# Mutating a minibinder against an NYN domain-containing protein

The target was an NYN domain-containing protein from Mucorales, possibly a single domain of it.

Target sequence: MKADDRAQNIGNYQTRFERFVKGLKMDGFEVFGYARKSPHKLSSEALKKNLQNMITCLRHRSLVEAVYVSPNSLAKSPIVSRDMSNTDEELVQMELDNCAGSTQTLLAYLSSTEKKVCLIIVDYAALSTKSADVLALVNFDYRKGFPHRSI

Starting binder: MSELYIIGLNGEPPPIYADLLKRIFRESTNNPEEFMEAFRKARREDGEEELSEETEKAIRSIVRFAIEFAPDWYKELFQ

Folding the sequences together gives this model.
Amino acid sequence: MKADDRAQNIGNYQTRFERFVKGLKMDGFEVFGYARKSPHKLSSEALKKNLQNMITCLRHRSLVEAVYVSPNSLAKSPIVSRDMSNTDEELVQMELDNCAGSTQTLLAYLSSTEKKVCLIIVDYAALSTKSADVLALVNFDYRKGFPHRSI
Amino acid sequence: MSELYIIGLNGEPPPIYADLLKRIFRESTNNPEEFMEAFRKARREDGEEELSEETEKAIRSIVRFAIEFAPDWYKELFQ
């Protein structure tokens, strides 16, 4: 079967993406979103509105169960170093709907869970522009403090 | 965690592998295993280190997604 025939038989992209996510869930994956906000000078009220919009967008476009949020970090910053201070307390104080916690909460969950996980992002810049960090996350090297070497 | 997939909303491949994935798709079969062998071979020819099992699983999921669901970046390869 040719690739273009498969695309024509499935319908629009959003419907196909949702079917793929449902398939992962049937295969035993947990599915979460991740959103990152670059450094900013927003007021607390404006920040809350922007973060809530990002969470809502991911939930509606990808069928995620919950979204982890990094409210003030660079795409190039090491993932393991994000949100190290009082970020989870700040997120709770914002009263965001469907926010599962900060990057640190996500990392803790990934380290403790026995399940397969799929992380949905808007694009790779929303996660990281550093390929070594993406590979370290996939290989779980960040928990041990390993150098981020390519494998 | 036994396995981690990372999927963008647009289905785009990780930037580090995007050019190679697109090249292999133009020249390879719809079989994900044959795709992965061609991918490994091309990386070896380019002098790249072998991928971990976990990274290969992640790449295979992107390949499977592209073949089965034809995201826009995949369709553009054949225009």
């Amino acid at each position: 079967m040719k690739a273009d025939d498969r695309a024509q038989n499935i319908g629009n992209y959003q419907t196909r993406f949702e079917r793929f996510v449902k398939g992962l869930k049937m295969d035993g994956f947990e599915v979460f979103g991740y959103a990152r906000k670059s450094p900013h000078k927003l007021s607390s009220e404006a920040l809350k509105k922007n973060l809530q919009n990002m969470i809502t967008c991911l939930r509606h476009r990808s069928l995620v169960e919950a979204v982890y949020v990094s409210p003030n970090s660079l795409a190039k910053s090491p993932i393991v170093s994000r949100d190290m201070s009082n970020t989870d307390e700040e997120l709770v104080q914002m009263e965001l709907d469907n926010c599962a916690g900060s990057t640190q909460t996500l990392l803790a969950y990934l380290s403790s869970t026995e399940k397969k996980v799929c992380l949905i992002i808007v694009d790779y810049a929303a996660l990281s522009t550093k390929s070594a960090d993406v590979l370290a996350l996939v290989n779980f090297d960040y928990r041990k403090g390993f150098p981020h070497r390519s494998i | 965690m036994s396995e981690l997939y990372i999927i963008g909303l647009n289905g785009e491949p990780p930037p580090i592998y995007a050019d190679l994935l697109k090249r292999i798709f133009r020249e390879s079969t719809n079989n994900p295993e044959e795709f992965m062998e061609a991918f490994r071979k091309a990386r070896r020819e380019d002098g790249e280190e072998e991928l971990s099992e976990e990274t290969e699983k992640a790449i295979r999921s992107i390949v499977r997604f592209a073949i089965e669901f034809a995201p826009d970046w995949y369709k553009e390869l054949f225009q």

All structures and binding outcomes here were predicted by computation, not measured.

## Ala58 to Leu

Mutating binder Ala58 to Leu gave a variant that scored far above the starting design and became the template for subsequent mutations. Alanine, in the third helix, had made no lasting target contact, whereas leucine reached target Val138. The longer nonpolar side chain probably extended the hydrophobic interface. Binder Leu9 and Asn10 also gained backbone hydrogen bonds with target Val122.

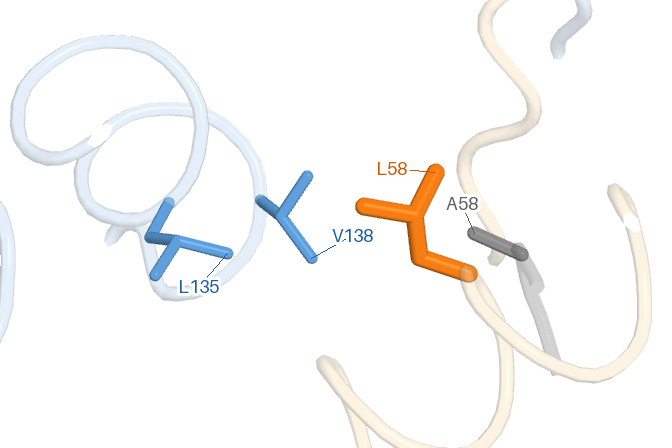
Ala58 to Leu near target Leu135 and Val138, with the old side chain gray, the new one orange and target residues blue. The close-ups each come from a single predicted structure, whose polar contacts are dashed; the text counts only contacts that most of the models share.

## Tyr5 to Leu

With Tyr5 changed to Leu, the binder scored far below the template. This strand position kept its backbone hydrogen bonds and its contacts with target Leu24 and Cys118, but lost target Phe29. The aromatic ring likely supplied packing that the smaller leucine could not.

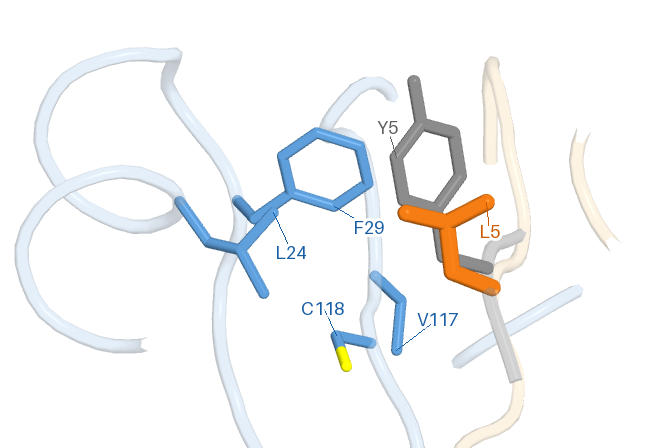
Tyr5 to Leu beside target Leu24, Phe29, Val117 and Cys118.

## Lys57 to Arg

The Lys57 to Arg variant scored below the template. Neither side chain, on the binder's third helix, steadily contacted the target. The backbone bonds from binder Leu9 and Asn10 to target Val122 disappeared, suggesting an indirect cost despite the conserved charge.

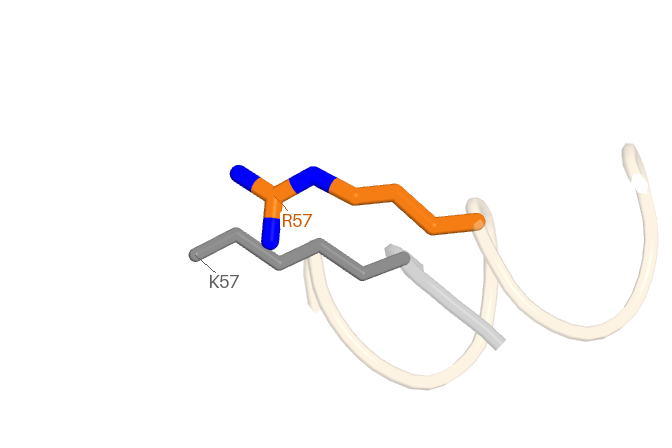
Lys57 to Arg, with no target residue close enough to draw.

## Leu9 to Gln and Gly11 to Lys

Together, Leu9 to Gln and Gly11 to Lys scored far below the template, and the binder could not be placed reliably. In the template's loop, Leu9 had nestled against target Phe17, Leu58, Ile120 and Val122, while the Gly11 backbone bonded to target Tyr13. A polar amide may have suited that greasy pocket poorly, or the loop may have needed glycine's flexibility.

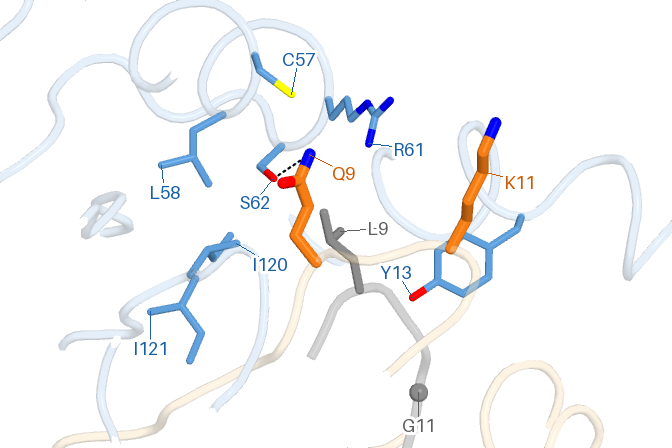
Leu9 to Gln and Gly11 to Lys near target Tyr13, Leu58, Arg61 and Ile120.

## Tyr17 to Met and Ala70 to Asp

Pairing Tyr17 to Met with Ala70 to Asp put the score far below the template's and left the binding arrangement uncertain. Both positions lay in binder loops, where Tyr17 had rested against target Leu135 and Ala70 had grazed target Arg16. Aspartate can pair with arginine, but without a dependable structure neither mutation's role could be traced.

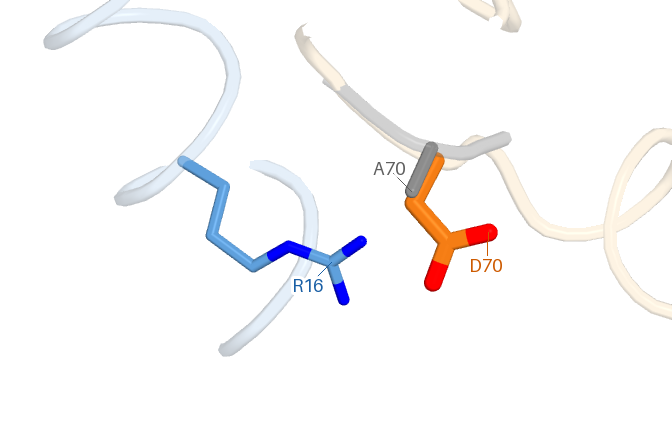
Ala70 to Asp beside target Arg16.

## Pro32 to Val

Pro32 to Val, in the binder's second helix, scored far below the template. Neither residue engaged the target consistently, so local contacts did not explain the drop. Elsewhere, binder Ile7 lost target Ile120, perhaps through a subtle change in the binder's fold.

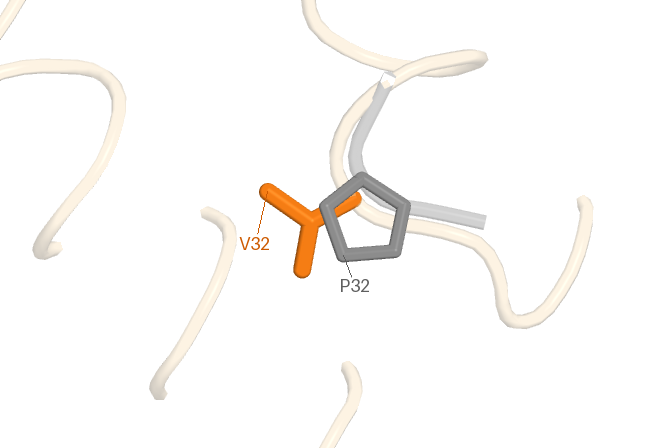
Pro32 to Val, with the old binder laid onto the new pose and no target residue near enough to show.

## Ile7 to Ser and Leu9 to Phe

A variant combining Ile7 to Ser and Leu9 to Phe scored far below the template and had no trustworthy placement. Ile7, on the binder's strand, had lain against target Phe17, Phe20, Cys118 and Ile120. Serine probably left that hydrophobic surface poorly covered, while phenylalanine may have crowded the neighboring pocket that held Leu9.

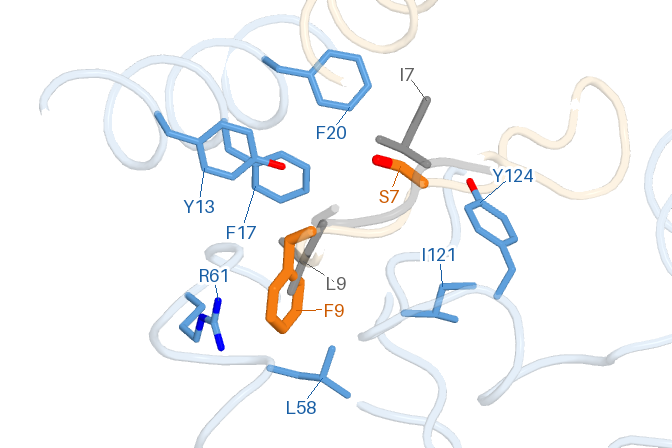
Ile7 to Ser and Leu9 to Phe near target Phe17, Phe20, Leu58 and Ile121.

## Leu4 to Ile and Leu58 to Ala

Changing binder Leu4 to Ile and Leu58 to Ala scored far below the template, with no reliable complex predicted. Leu4, on the strand, had contacted target Val117, Leu119, Leu137 and Val138. Restoring Ala58 undid the earlier favorable mutation, so any added cost of isoleucine's different branching remained unknown.

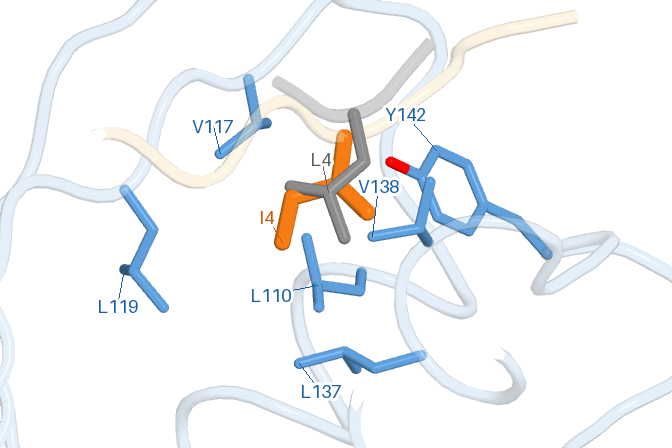
Leu4 to Ile among target Val117, Leu119, Leu137 and Val138.

## Met1 to Leu and Leu4 to Glu

The binder carrying Met1 to Leu and Leu4 to Glu scored far below the template, and its position was unresolved. Met1 had touched target Tyr142. Putting a charge into the nonpolar surroundings of Leu4 was a plausible cause, although this variant did not separate the mutations.

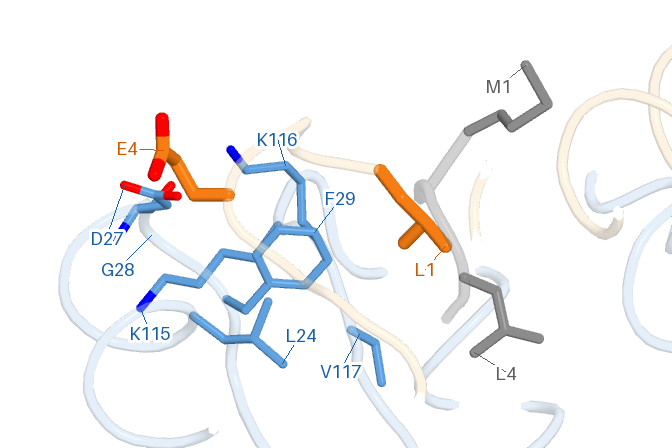
Met1 to Leu and Leu4 to Glu, laid onto the earlier design's pose, with target Phe29, Lys115, Lys116 and Val117.

## Gly8 to Pro and Lys57 to Arg

Gly8 to Pro with Lys57 to Arg scored above the template, and both mutations joined Leu58 in the new template. Gly8, ending the binder's strand, had only brushed the target; proline leaned against target Tyr124. Binder Glu12 gained a hydrogen bond to that tyrosine's backbone and contact with target Asp123, while binder Ile6 let go of Tyr124.

Arg57 still had no stable target partner and had lowered the score alone. Proline was therefore the likelier contributor, perhaps by stiffening the backbone as well as adding contact.

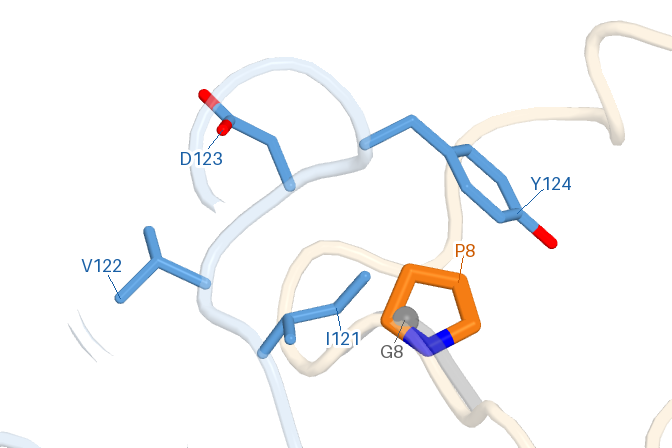
Gly8 to Pro beside target Ile121, Val122, Asp123 and Tyr124.

## Ile16 to His and Lys75 to Glu

Combined, Ile16 to His and Lys75 to Glu scored far below the new template. Binder loop residue Ile16 had contacted target Ser131 and Leu135, but histidine only skimmed Ser131. In the fourth helix, Glu75 removed a positive charge near target Arg16 without forming a salt bridge. Lost hydrophobic packing may have outweighed any electrostatic relief.

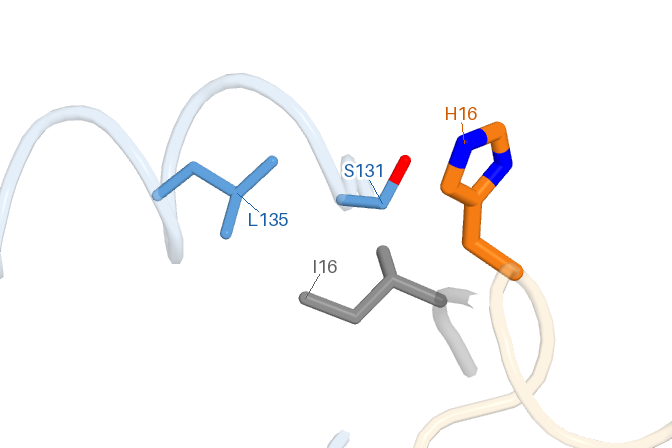
Ile16 to His near target Ser131 and Leu135.

## Ser2 to Asp and Leu9 to Ile

The score fell far below the template's with Ser2 to Asp and Leu9 to Ile. Binder position 2 lost its backbone bond to target Lys115. Ile9 stayed against target Phe17 and Arg61, but the binder shifted, and Met1, Leu4 and Tyr5 all lost contacts. Either mutation could have unsettled the strand.

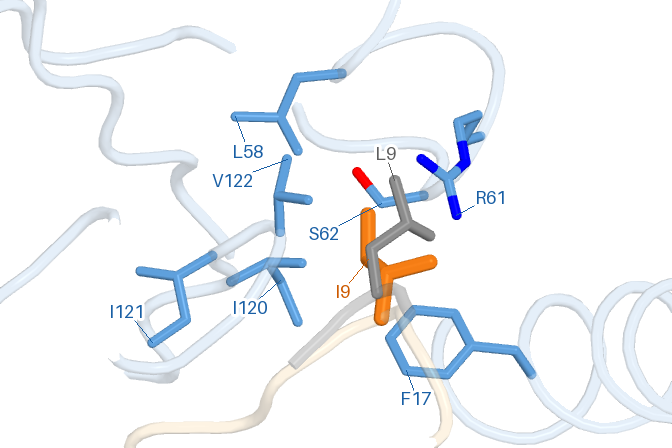
Leu9 to Ile among target Phe17, Arg61, Ser62 and Ile120.

## Glu54 to Met

On its own, Glu54 to Met scored far below the template. This position in the binder's third helix kept target Val138 and added Asn139, so its own contacts did not explain the result. Farther away, binder Asn10 and Gly11 lost their backbone bonds to target Tyr13, which may have mattered more.

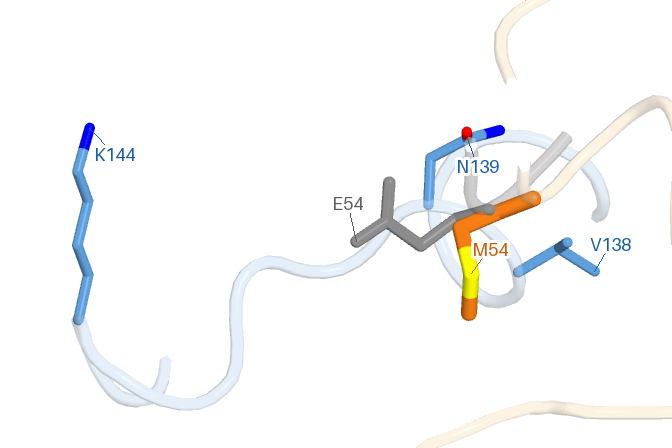
Glu54 to Met near target Val138, Asn139 and Lys144.

## Glu53 to Ala and Glu68 to Lys

Mutating Glu53 to Ala and Glu68 to Lys, both in the binder's third helix, scored far below the template. Position 53 had no persistent target contact either way. Lys68 lost the glutamate's contact with target Phe20, and binder Arg64 parted from target Leu24. The more positive helix may have sat less well near target Arg16.

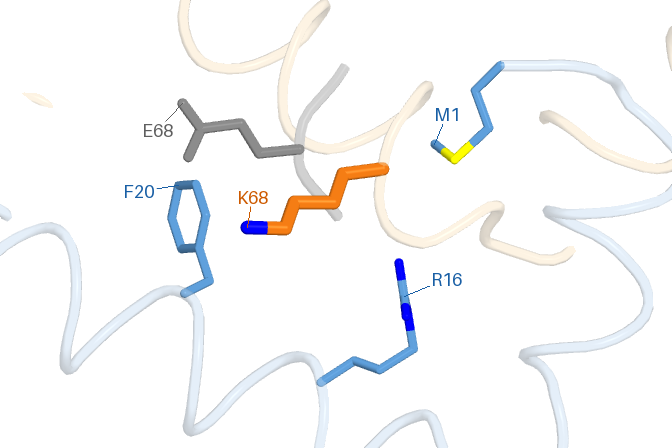
Glu68 to Lys with target Met1, Arg16 and Phe20.

## Met1 to Leu and Pro15 to Ala

The variant with Met1 to Leu and Pro15 to Ala scored below the template. Leucine preserved the packing at the binder's tip but lost a backbone bond to target Leu110. Ala15, in a loop, gave up proline's contact with target Tyr124. Either loss could have contributed.

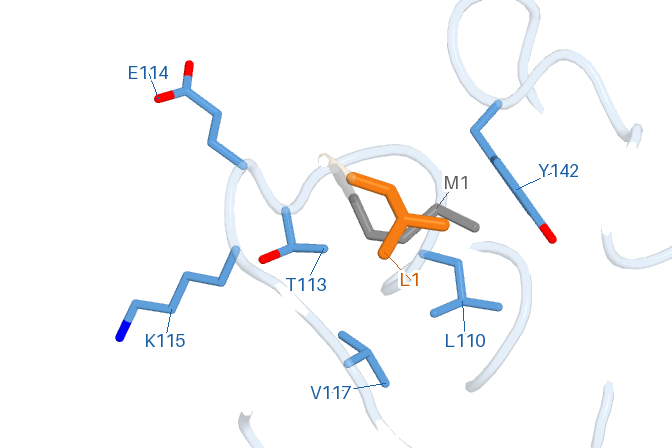
Met1 to Leu beside target Leu110, Thr113, Val117 and Tyr142.

## Pro8 to Val and Glu54 to Thr

Pro8 to Val plus Glu54 to Thr scored far below the template. Both binder positions gained neighbors: Val8 added target Ile121 and Asp123, and Thr54 added target Asn139. However, binder Leu4 lost target Leu119, and binder Leu9 lost its bond to target Tyr13. The local gains apparently came at the expense of fit elsewhere.

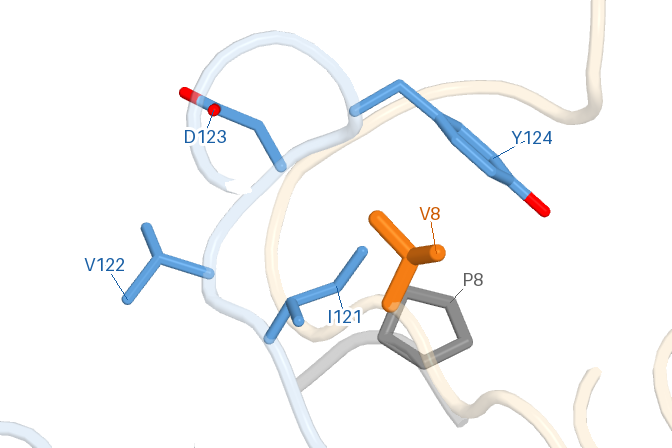
Pro8 to Val near target Ile121, Asp123 and Tyr124.

## Glu54 to Leu and Phe65 to Ala

With Glu54 to Leu and Phe65 to Ala in its third helix, the binder scored far below the template. Leu54 made only glancing contact with target Val138 and Asn139, while Ala65 kept target Phe20 but lost Phe17. Removing the ring plausibly hurt, though every other variant replacing Glu54 had also scored poorly.

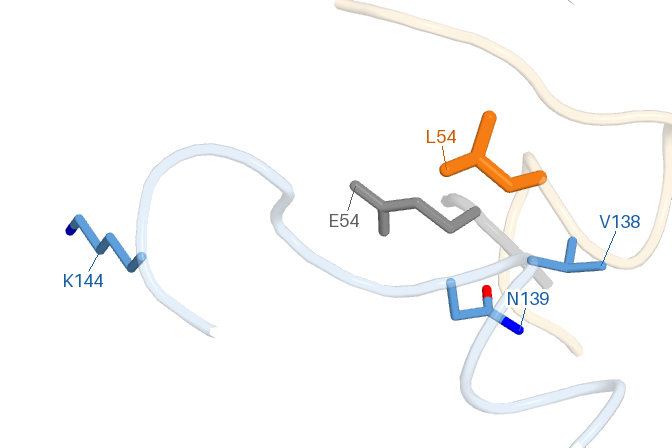
Glu54 to Leu beside target Val138, Asn139 and Lys144.

## The resulting design

The best design carried Gly8 to Pro, Lys57 to Arg and Ala58 to Leu. It scored far above the start, with a confidently predicted interface.

Final binder: MSELYIIPLNGEPPPIYADLLKRIFRESTNNPEEFMEAFRKARREDGEEELSEETERLIRSIVRFAIEFAPDWYKELFQ

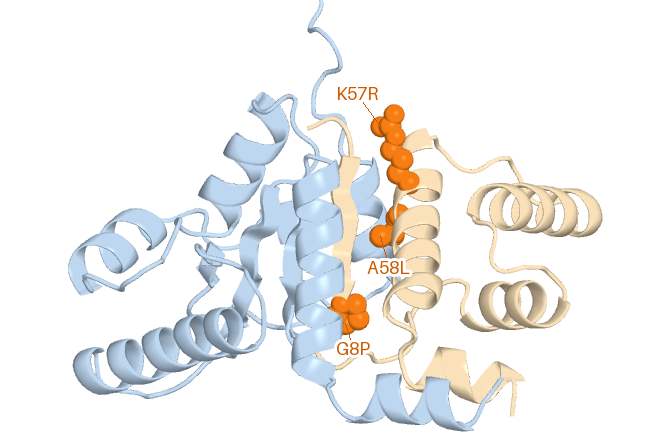
The final complex, with the target pale blue, the binder pale orange and mutated side chains Pro8, Arg57 and Leu58 as orange spheres.

## What this target wants from a binder

The predictions favored a binder strand paired, backbone to backbone, with target Val117 through Ile121 and bearing hydrophobic side chains. These were Leu4 toward target Leu119 and Leu137, aromatic Tyr5 against target Phe29, and Ile7 and the adjoining Leu9 around target Phe17.

Around that strand, they favored leucine at binder position 58 to reach target Val138, the clearest single gain. Paired mutations gave more tentative support to Pro8 and Pro15 against target Tyr124, nonpolar Ile16 against target Leu135, and aromatic Phe65 over target Phe17 and Phe20.

The predictions disfavored variants that shrank these side chains or made them polar, replaced binder Pro32 or Glu54, or lost loop hydrogen bonds to target Tyr13. Extra contact at a mutated position was not enough by itself to improve predicted binding.